# Tuning an antibody Fv against a tRNA deaminase

The target is a tRNA(adenine(34)) deaminase from Alphaproteobacteria: MTEHQDFMRQALTLGEAADKEGDMGVGAVIVRDGKVIGRGRNRMHSRRDPLIHAETDAIADACKALDTDDLSGSTLYTTMEPCPMCAGAMMNAKIGHWVLGGRFKAVGRRYGDYSVETFLKFVDANIEVTTGILPDECQALRNRYYARR

The starting binder is an antibody Fv: VH: DVQLQESGPSLVKPSQTLSLTCSVTGDSVTNHFWSWIRKFPGNRLEYMGYVLLLGSPYYNPSLKSRISITRDTSKNQYYLDLNSVTTEDTATYYCANFAADYWGQGTLVTVSA VL: DIVLTQSPATLSVTPGNSVSLSCRASQSVYEALHWYQQKSHESPRLLIKYASELLSGIPSRFRGRGRGTRFRLSINSVETEDFGMYFCQQSVSLPYTFGGGTKLEIK

Modelled complex:
Amino acid sequence: MTEHQDFMRQALTLGEAADKEGDMGVGAVIVRDGKVIGRGRNRMHSRRDPLIHAETDAIADACKALDTDDLSGSTLYTTMEPCPMCAGAMMNAKIGHWVLGGRFKAVGRRYGDYSVETFLKFVDANIEVTTGILPDECQALRNRYYARR
Amino acid sequence: DVQLQESGPSLVKPSQTLSLTCSVTGDSVTNHFWSWIRKFPGNRLEYMGYVLLLGSPYYNPSLKSRISITRDTSKNQYYLDLNSVTTEDTATYYCANFAADYWGQGTLVTVSA
Amino acid sequence: DIVLTQSPATLSVTPGNSVSLSCRASQSVYEALHWYQQKSHESPRLLIKYASELLSGIPSRFRGRGRGTRFRLSINSVETEDFGMYFCQQSVSLPYTFGGGTKLEIK
């Protein structure tokens, strides 16, 4: 639990940076063998690219750093529940453990009744999901984006 | 186990700055978002603002021109400064982490001449 | 600002009976509605997060429900330690407003 909080704090600092840049305040880190191997943050507005979410950014970072397309044996920490796009990307990268801070149901449903759990059941995926890691902080940071708009 | 304790003056004159300290033990001040909340006479609670892990502050818009929340990582403390106080700022002031599962005991600050 | 209206303002109850407290939001707060208890001369105590998530150490006689604009806190078989003030709070947007409170008192 404390180790999960430590990595989520690192994701939160990336989310704080995204918020300061005018992007949605969401961050992610990818961890393998206790070490951060990739870092990402939402860059949608600053890069004018709707595909650059924290999760996809972190995957690209890790894959480039390791010269691989396979992140098996890793854990992805994200401050916000991955949307359907990011959930698919995380599956394609073979990330077997997903650790979530904020949840769509708590801050506003953008994708109907979608959740990571319903998505994973729909696609019959064997992925470990840990929730409730600094959820208040994660949700507050993401919600600042909507307060500015 | 995290413990919080408010300290500062119990009496402040109008137009002065109200300055409070929250001392944190049991964890690093860098590991949480930190809040100030106050309770007015008559049981009305007001959320004043908070700071993030890198120290970025977010404030209640009604206080934005008068409030500052800062921290000192070497002392493991965070602070409230409220400028230009009036008698309407008389309240019990609480420090708390953002998740609200750790609270100080509260300190009553009276603003009067 | 999102206004939270609590009712009733005061609720008198004999220990052993059950009660239900209401919190109504001026706009949707989704599930981001939290319940606090505050007894005389004490700090607020968080009871329930996100409408229905009971915090560790809070007795199971406390139960929250609701979403959107209407929320309720129920206490089954009120005990003497439960008397005090109860506040709801939203965390969707600053200011994270509180309701005006419900005073739960002995009948």

Residues are numbered sequentially along each chain. Binder residues are marked VH or VL, and unmarked residues belong to the target. Every structure and binding outcome here is a computer prediction, with no assay behind it.

The site is mostly helical. VH lies against the helix bearing Arg9, Leu12, Thr13 and Glu16 and reaches across to another running from Asp136 through Arg144. VL also meets Asp136, along with the stretch from Lys105 to Arg109. Each mutant is compared with the template, the best design so far.

## VL Y30A + A32S

What happens when CDR-L1 trades a tyrosine for alanine and an alanine for serine? This mutant is expected to be a stronger binder, and it becomes the template.

VL Tyr30 rests against Val107 and Gly108, whereas alanine keeps only Val107. VL Ala32 merely grazes Ala106, but serine hydrogen-bonds to that residue's backbone through both side chain and main chain. CDR-L3 also gains hydrogen bonds to Asn143, while VL Tyr50 loses its bond to Gln139. The loop may fit more snugly, though neither substitution can take sole credit.

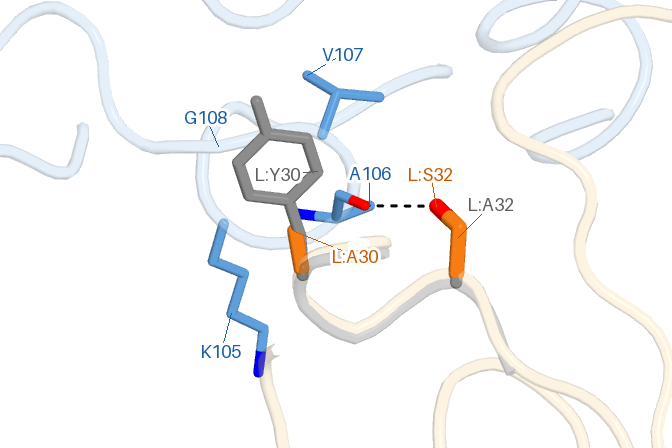
VL Y30A + A32S beside target Lys105 to Gly108, with old side chains gray, new ones orange and target residues blue. Only one of the repeated predictions is pictured each time, with dashes for its possible hydrogen bonds; the description keeps to bonds found in a majority of the models.

## VL A30D + S32G

How do aspartate and glycine fare at the same positions? Predicted binding is about the same, so the template stays.

VL Asp30 leaves Val107 for Lys105 and forms a salt bridge with Arg110. Glycine at VL 32 gives up the hydrogen bonds to Ala106. These changes may offset each other, although CDR-H2 contacts shift too.

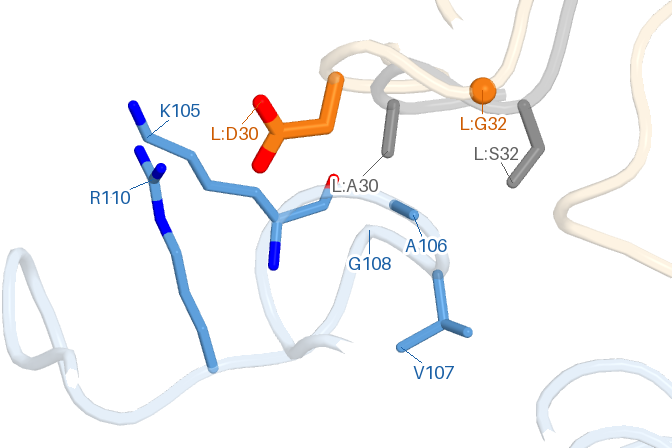
VL A30D + S32G with target Lys105 to Gly108 and Arg110.

## VH L53D + L54S

What if two CDR-H2 leucines turn polar? The result is expected to be a weaker binder and is set aside.

VH Leu53 covers Arg9, Leu12 and Thr13, and VH Leu54 covers Thr13 and Glu16. Aspartate retains only Arg9, through a salt bridge, and serine hardly reaches Glu16. Nearby, VH Phe33 loses Leu12. A salt bridge probably cannot repay so much lost packing.

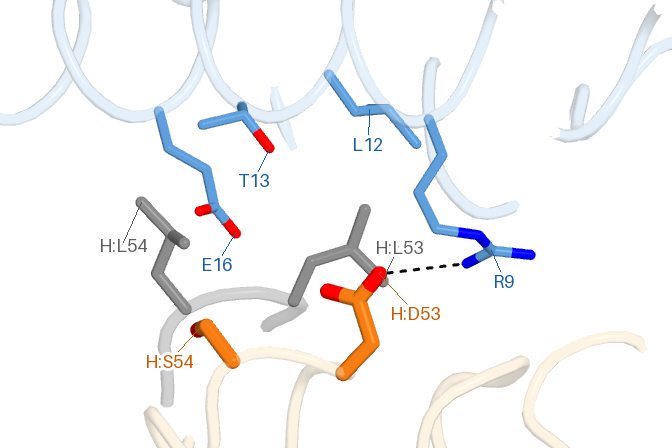
VH L53D + L54S with target Arg9, Leu12, Thr13 and Glu16.

## VH N31H

Does histidine in CDR-H1 make a difference? No real change in binding is predicted, and the template stands.

Like the asparagine, VH His31 leans on Arg9 and hydrogen-bonds to it through the main chain, which either residue can supply.

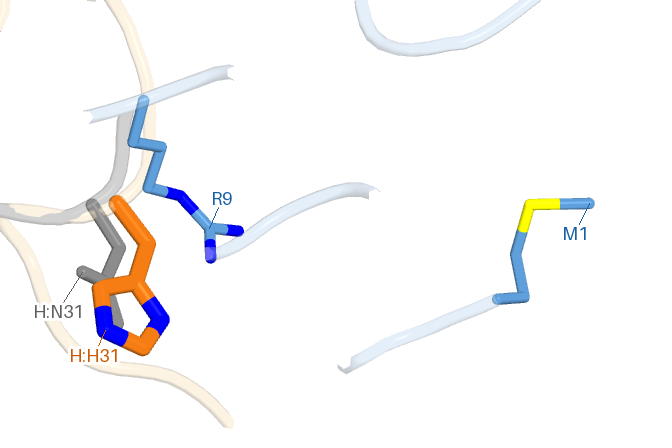
VH N31H with target Met1 and Arg9.

## VH L52A + VL A51I + VL V92S

What comes of changing CDR-H2, CDR-L2 and CDR-L3 together? A stronger binder is expected, and all three substitutions carry forward.

Alanine at VH 52 still touches Glu16, as leucine does. Neither residue at VL 51 has a lasting target contact, and serine at VL 92 loses the valine's main-chain bond to Asn143. The gains lie elsewhere: VH Phe33 reaches Ala140 and Leu141, and VH Tyr50 bonds to the Ala140 backbone, while VH Tyr58 loses its hold on Asp19 and Arg144. Trimming VH 52 may let these neighbors settle closer, but no mutant tests it alone.

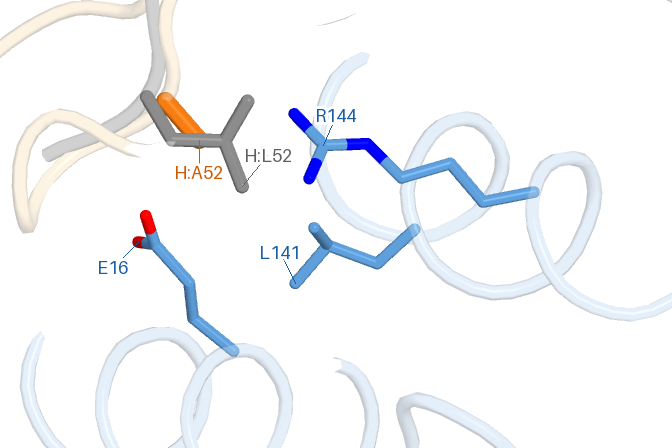
VH L52A with target Glu16, Leu141 and Arg144.

## VH F98V

How does a smaller hydrophobic residue do in CDR-H3? The valine mutant is expected to be a stronger binder, making it the new template.

VH Phe98 spans Asp136, Glu137 and Ala140, while valine touches only Asp136. However, VH Ala99 now meets Asp136 and VL Tyr96 meets Ala140. The ring may have been holding its neighbors away from the helix.

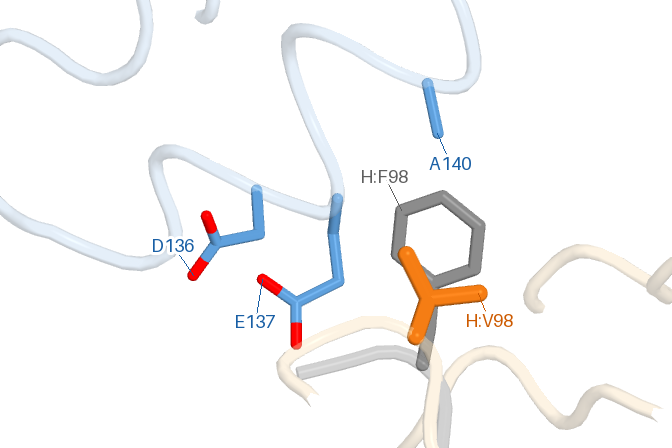
VH F98V with target Asp136, Glu137 and Ala140.

## VH A52P + VH G55S + VL S92N

What do a proline and a serine in CDR-H2 do alongside an asparagine in CDR-L3? Expected binding holds level, and none is kept.

VH Pro52 preserves the contact with Glu16, and VH Ser55 adds a side-chain hydrogen bond to it. VL Asn92 bonds to the Val107 backbone and to Arg109, where serine makes only glancing contacts. Meanwhile VH Leu54 and VH Ser56 lose some of their grip on Glu16, and VH Tyr50 loses its bond to Arg144, so the changes may cancel.

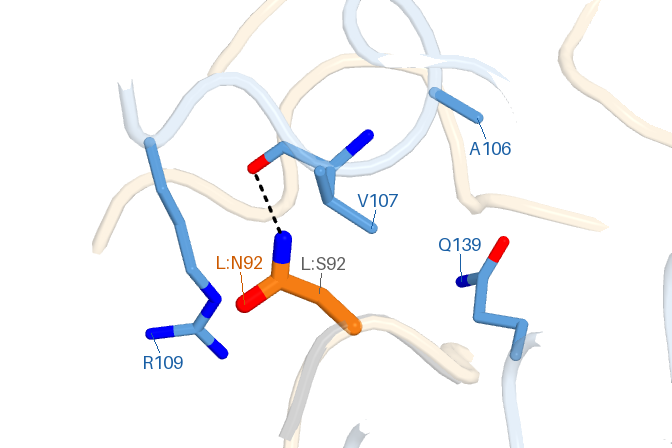
VL S92N with target Ala106, Val107, Arg109 and Gln139.

## VH A99K + VL Y96I

What about lysine in CDR-H3 with isoleucine in CDR-L3? The mutant is expected to be a comparable binder, leaving the template in place.

VH Lys99 lies against Asp136 as alanine does, with no salt bridge despite the opposite charges. Isoleucine at VL 96 loses the tyrosine's packing on Ala140 and its bond to Asn143. VL Ser92 picks up a main-chain bond to Asn143, which may compensate.

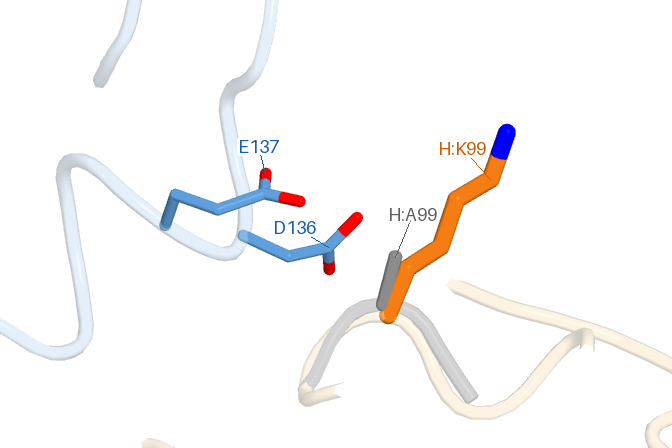
VH A99K with target Asp136 and Glu137.

## VL Y50F

What follows from removing one hydroxyl in CDR-L2? A much weaker binder is expected, and the substitution is dropped.

VL Tyr50 sits against Ala106 and Asp136 and hydrogen-bonds to the aspartate. Phenylalanine cannot make that bond, and the Fv is modelled in a different pose, with the ring against Arg41. Since this is the only substitution, the hydroxyl appears to help anchor the original arrangement.

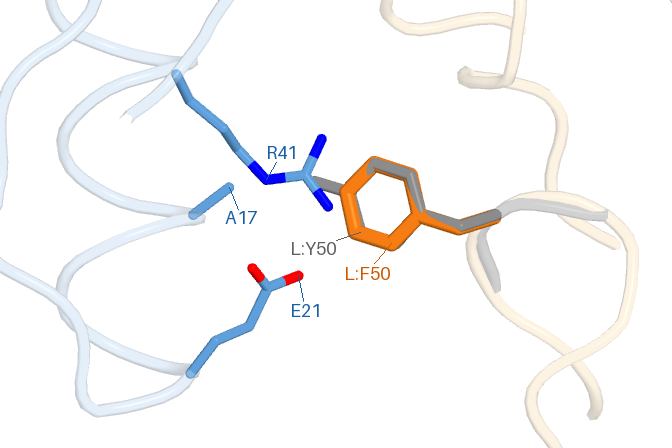
VL Y50F with target Ala17, Glu21 and Arg41, the old binder laid onto the new pose.

## VH Y58W + VL A30G

What if CDR-H2 gets a larger ring while CDR-L1 loses a methyl group? Predicted binding scarcely moves, so the template remains.

Tryptophan at VH 58 only brushes Arg144, just like the tyrosine. Glycine at VL 30 swaps packing on Val107 for faint contacts nearby. Neither position seems to bear much load here.

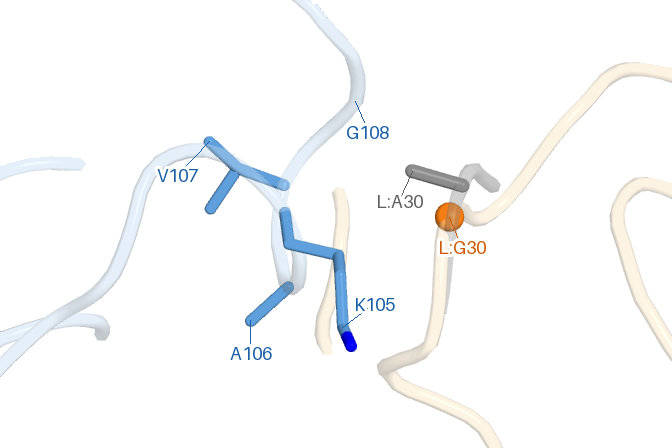
VL A30G with target Lys105 to Gly108.

## VH Y50R + VL E31D

How does the Fv respond to arginine in CDR-H2 and a shorter acid in CDR-L1? It is expected to be a far weaker binder, and neither substitution is retained.

In the template, VH Tyr50 packs against and hydrogen-bonds to both Ala140 and Arg144. VL Glu31 lies along Lys105 and makes a main-chain bond with Ala106. The mutant has no reliable modelled pose, so its contacts cannot explain the drop. Repulsion between VH Arg50 and Arg144 is plausible, but the aspartate could also contribute.

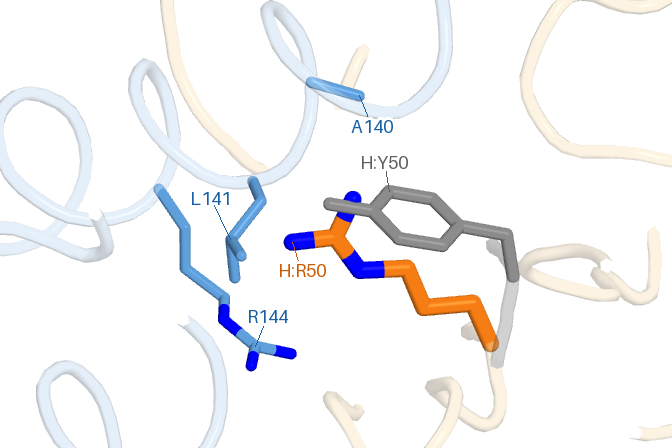
VH Y50R with target Ala140, Leu141 and Arg144.

## VL V29I

Does one more carbon in CDR-L1 matter? The mutant is expected to be an equivalent binder and is not adopted.

Valine and isoleucine both just skim Ala106. A new bond from VL Ser91 to Gln139 brings no evident benefit.

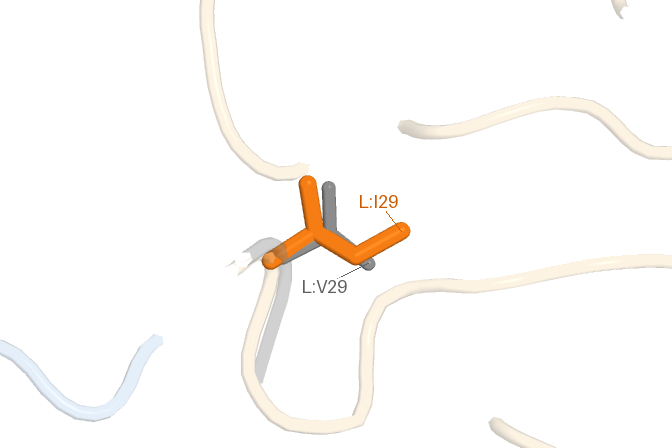
VL V29I, with no target residue close enough to be drawn.

## VH V98L + VL A30D

How does leucine in CDR-H3 combine with aspartate in CDR-L1? Binding is predicted to stay much the same, and the template is unchanged.

VH Leu98 adds Ala140 to the valine's contact with Asp136. VL Asp30 keeps Val107 and also packs against Gly108, bonding to its backbone, but VL Ser32 loses its main-chain bond to Ala106. More contacts at the substituted positions need not improve the whole interface.

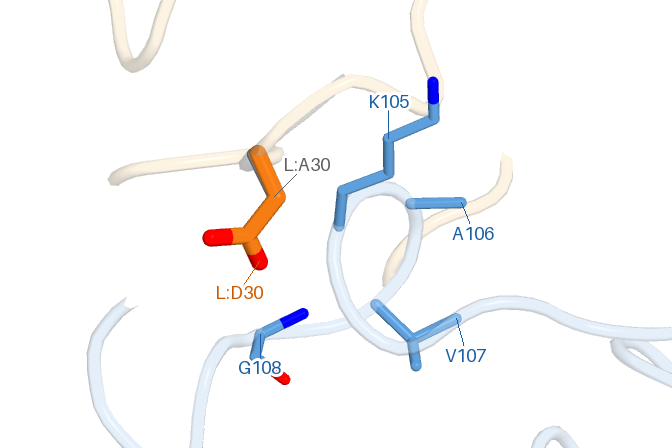
VL A30D with target Lys105 to Gly108.

## VH S56M + V98F

What happens with methionine in CDR-H2 and phenylalanine back in CDR-H3? This pair is expected to make a much weaker binder and is discarded.

VH Ser56 hydrogen-bonds to both Glu16 and Arg144. Methionine packs against these and Asp19, but of the bonds it keeps only the main-chain one to Glu16. VH Phe98 regains Glu137 and Ala140, while VH Tyr50 loses Ala140 and VH Phe33 loses Leu12. Phenylalanine has already compared poorly with valine, and the missing serine hydroxyl may add to the cost.

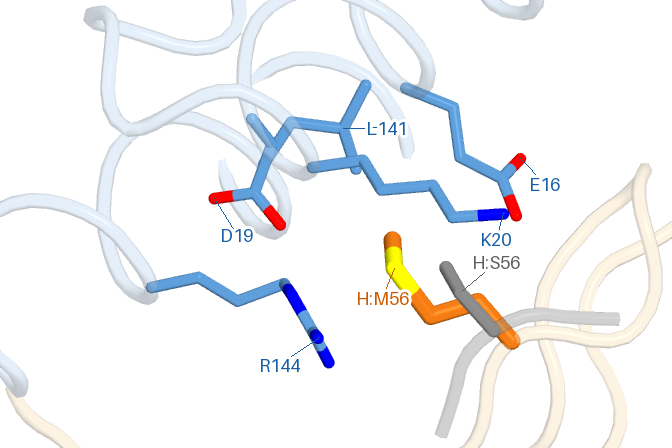
VH S56M with target Glu16, Asp19, Lys20, Leu141 and Arg144.

## VH Y50W + VL S92G

What do tryptophan in CDR-H2 and glycine in CDR-L3 bring? The expected result is a similar binder, so the template holds.

VH Trp50 keeps the packing on Ala140 and Arg144 without the tyrosine's hydrogen bonds, and VH Pro57 and VH Tyr58 gain contacts with Arg144. VL 92 stays at the fringe. At VH 50, the aromatic ring seems to matter more than the hydroxyl.

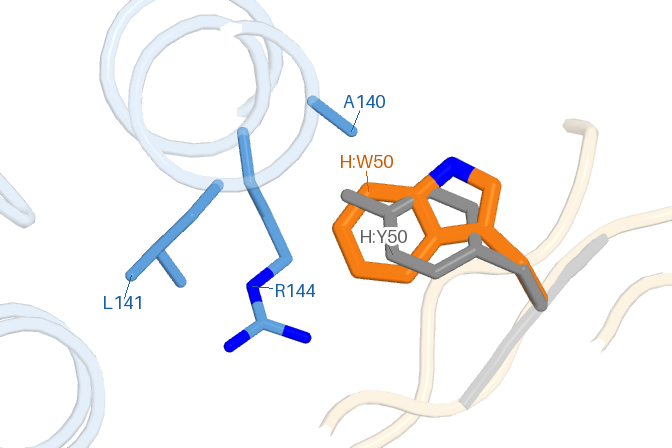
VH Y50W with target Ala140, Leu141 and Arg144.

## VL A30G

How does this CDR-L1 glycine behave alone? Expected binding is essentially unchanged, and alanine stays.

Packing on Val107 fades to a light touch, while VL Glu31 gains a main-chain bond with Lys105. The methyl group looks dispensable.

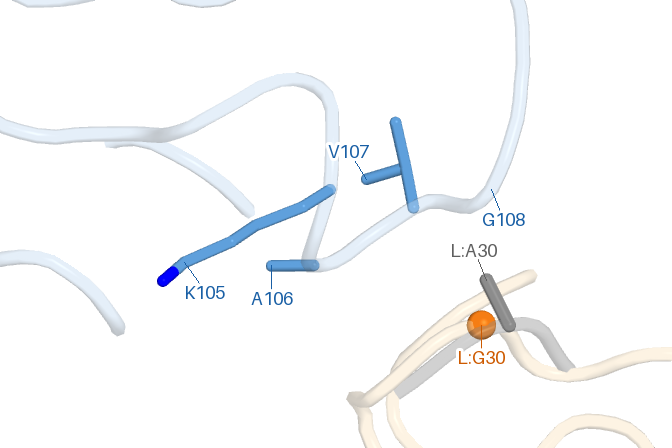
VL A30G with target Lys105 to Gly108.

## VH L54K + Y58H

What do lysine and histidine do in CDR-H2? The mutant is expected to be neither a stronger nor a weaker binder, and it is not taken forward.

VH Lys54 keeps the leucine's packing on Thr13 and Glu16 and its main-chain bond to Glu16, probably because lysine's long carbon chain can stand in for leucine. VH His58 sits more firmly on Arg144 than tyrosine does, while VH Leu53 loses Thr13.

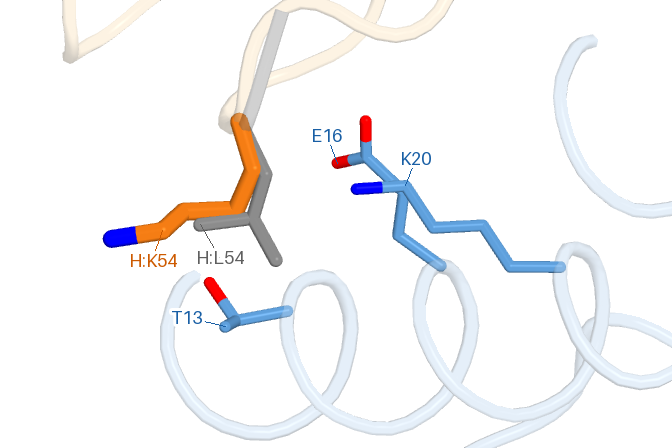
VH L54K with target Thr13, Glu16 and Lys20.

## The final design

The best design overall carries VH L52A + F98V and VL Y30A + A32S + A51I + V92S. It is expected to be a far stronger binder than the starting Fv, and its interface is modelled with confidence.

Its sequence is: VH: DVQLQESGPSLVKPSQTLSLTCSVTGDSVTNHFWSWIRKFPGNRLEYMGYVALLGSPYYNPSLKSRISITRDTSKNQYYLDLNSVTTEDTATYYCANVAADYWGQGTLVTVSA VL: DIVLTQSPATLSVTPGNSVSLSCRASQSVAESLHWYQQKSHESPRLLIKYISELLSGIPSRFRGRGRGTRFRLSINSVETEDFGMYFCQQSSSLPYTFGGGTKLEIK

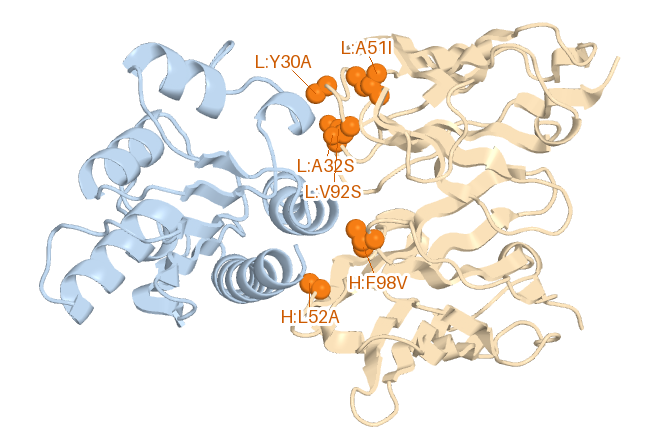
The final complex, with the target pale blue, the binder pale orange and side chains that differ from the start as orange spheres.

## What this target wants

The predictions favor a tyrosine at VL 50, hydrogen-bonded to Asp136, and an aromatic ring at VH 50 against Ala140 and Arg144. Along the helix from Arg9 to Glu16, they favor side chains with enough carbon to pack: leucine at VH 53, and leucine or lysine at VH 54. VH Phe33 spans the two helices, and VH Ser56 links Glu16 with Arg144.

Modest size is favored at VH 98, where valine or leucine fits. Alanine at VH 52 and serine at VL 32 belong to improved designs, though neither is tested alone. VH 31, VH 58, VL 30 and VL 92 tolerate some variety.

The clearest things to avoid are phenylalanine at VL 50 or VH 98, and short polar residues at both VH 53 and VH 54. Arginine at VH 50, aspartate at VL 31 and methionine at VH 56 are also suspect, since each appears in a pair predicted to bind far more weakly.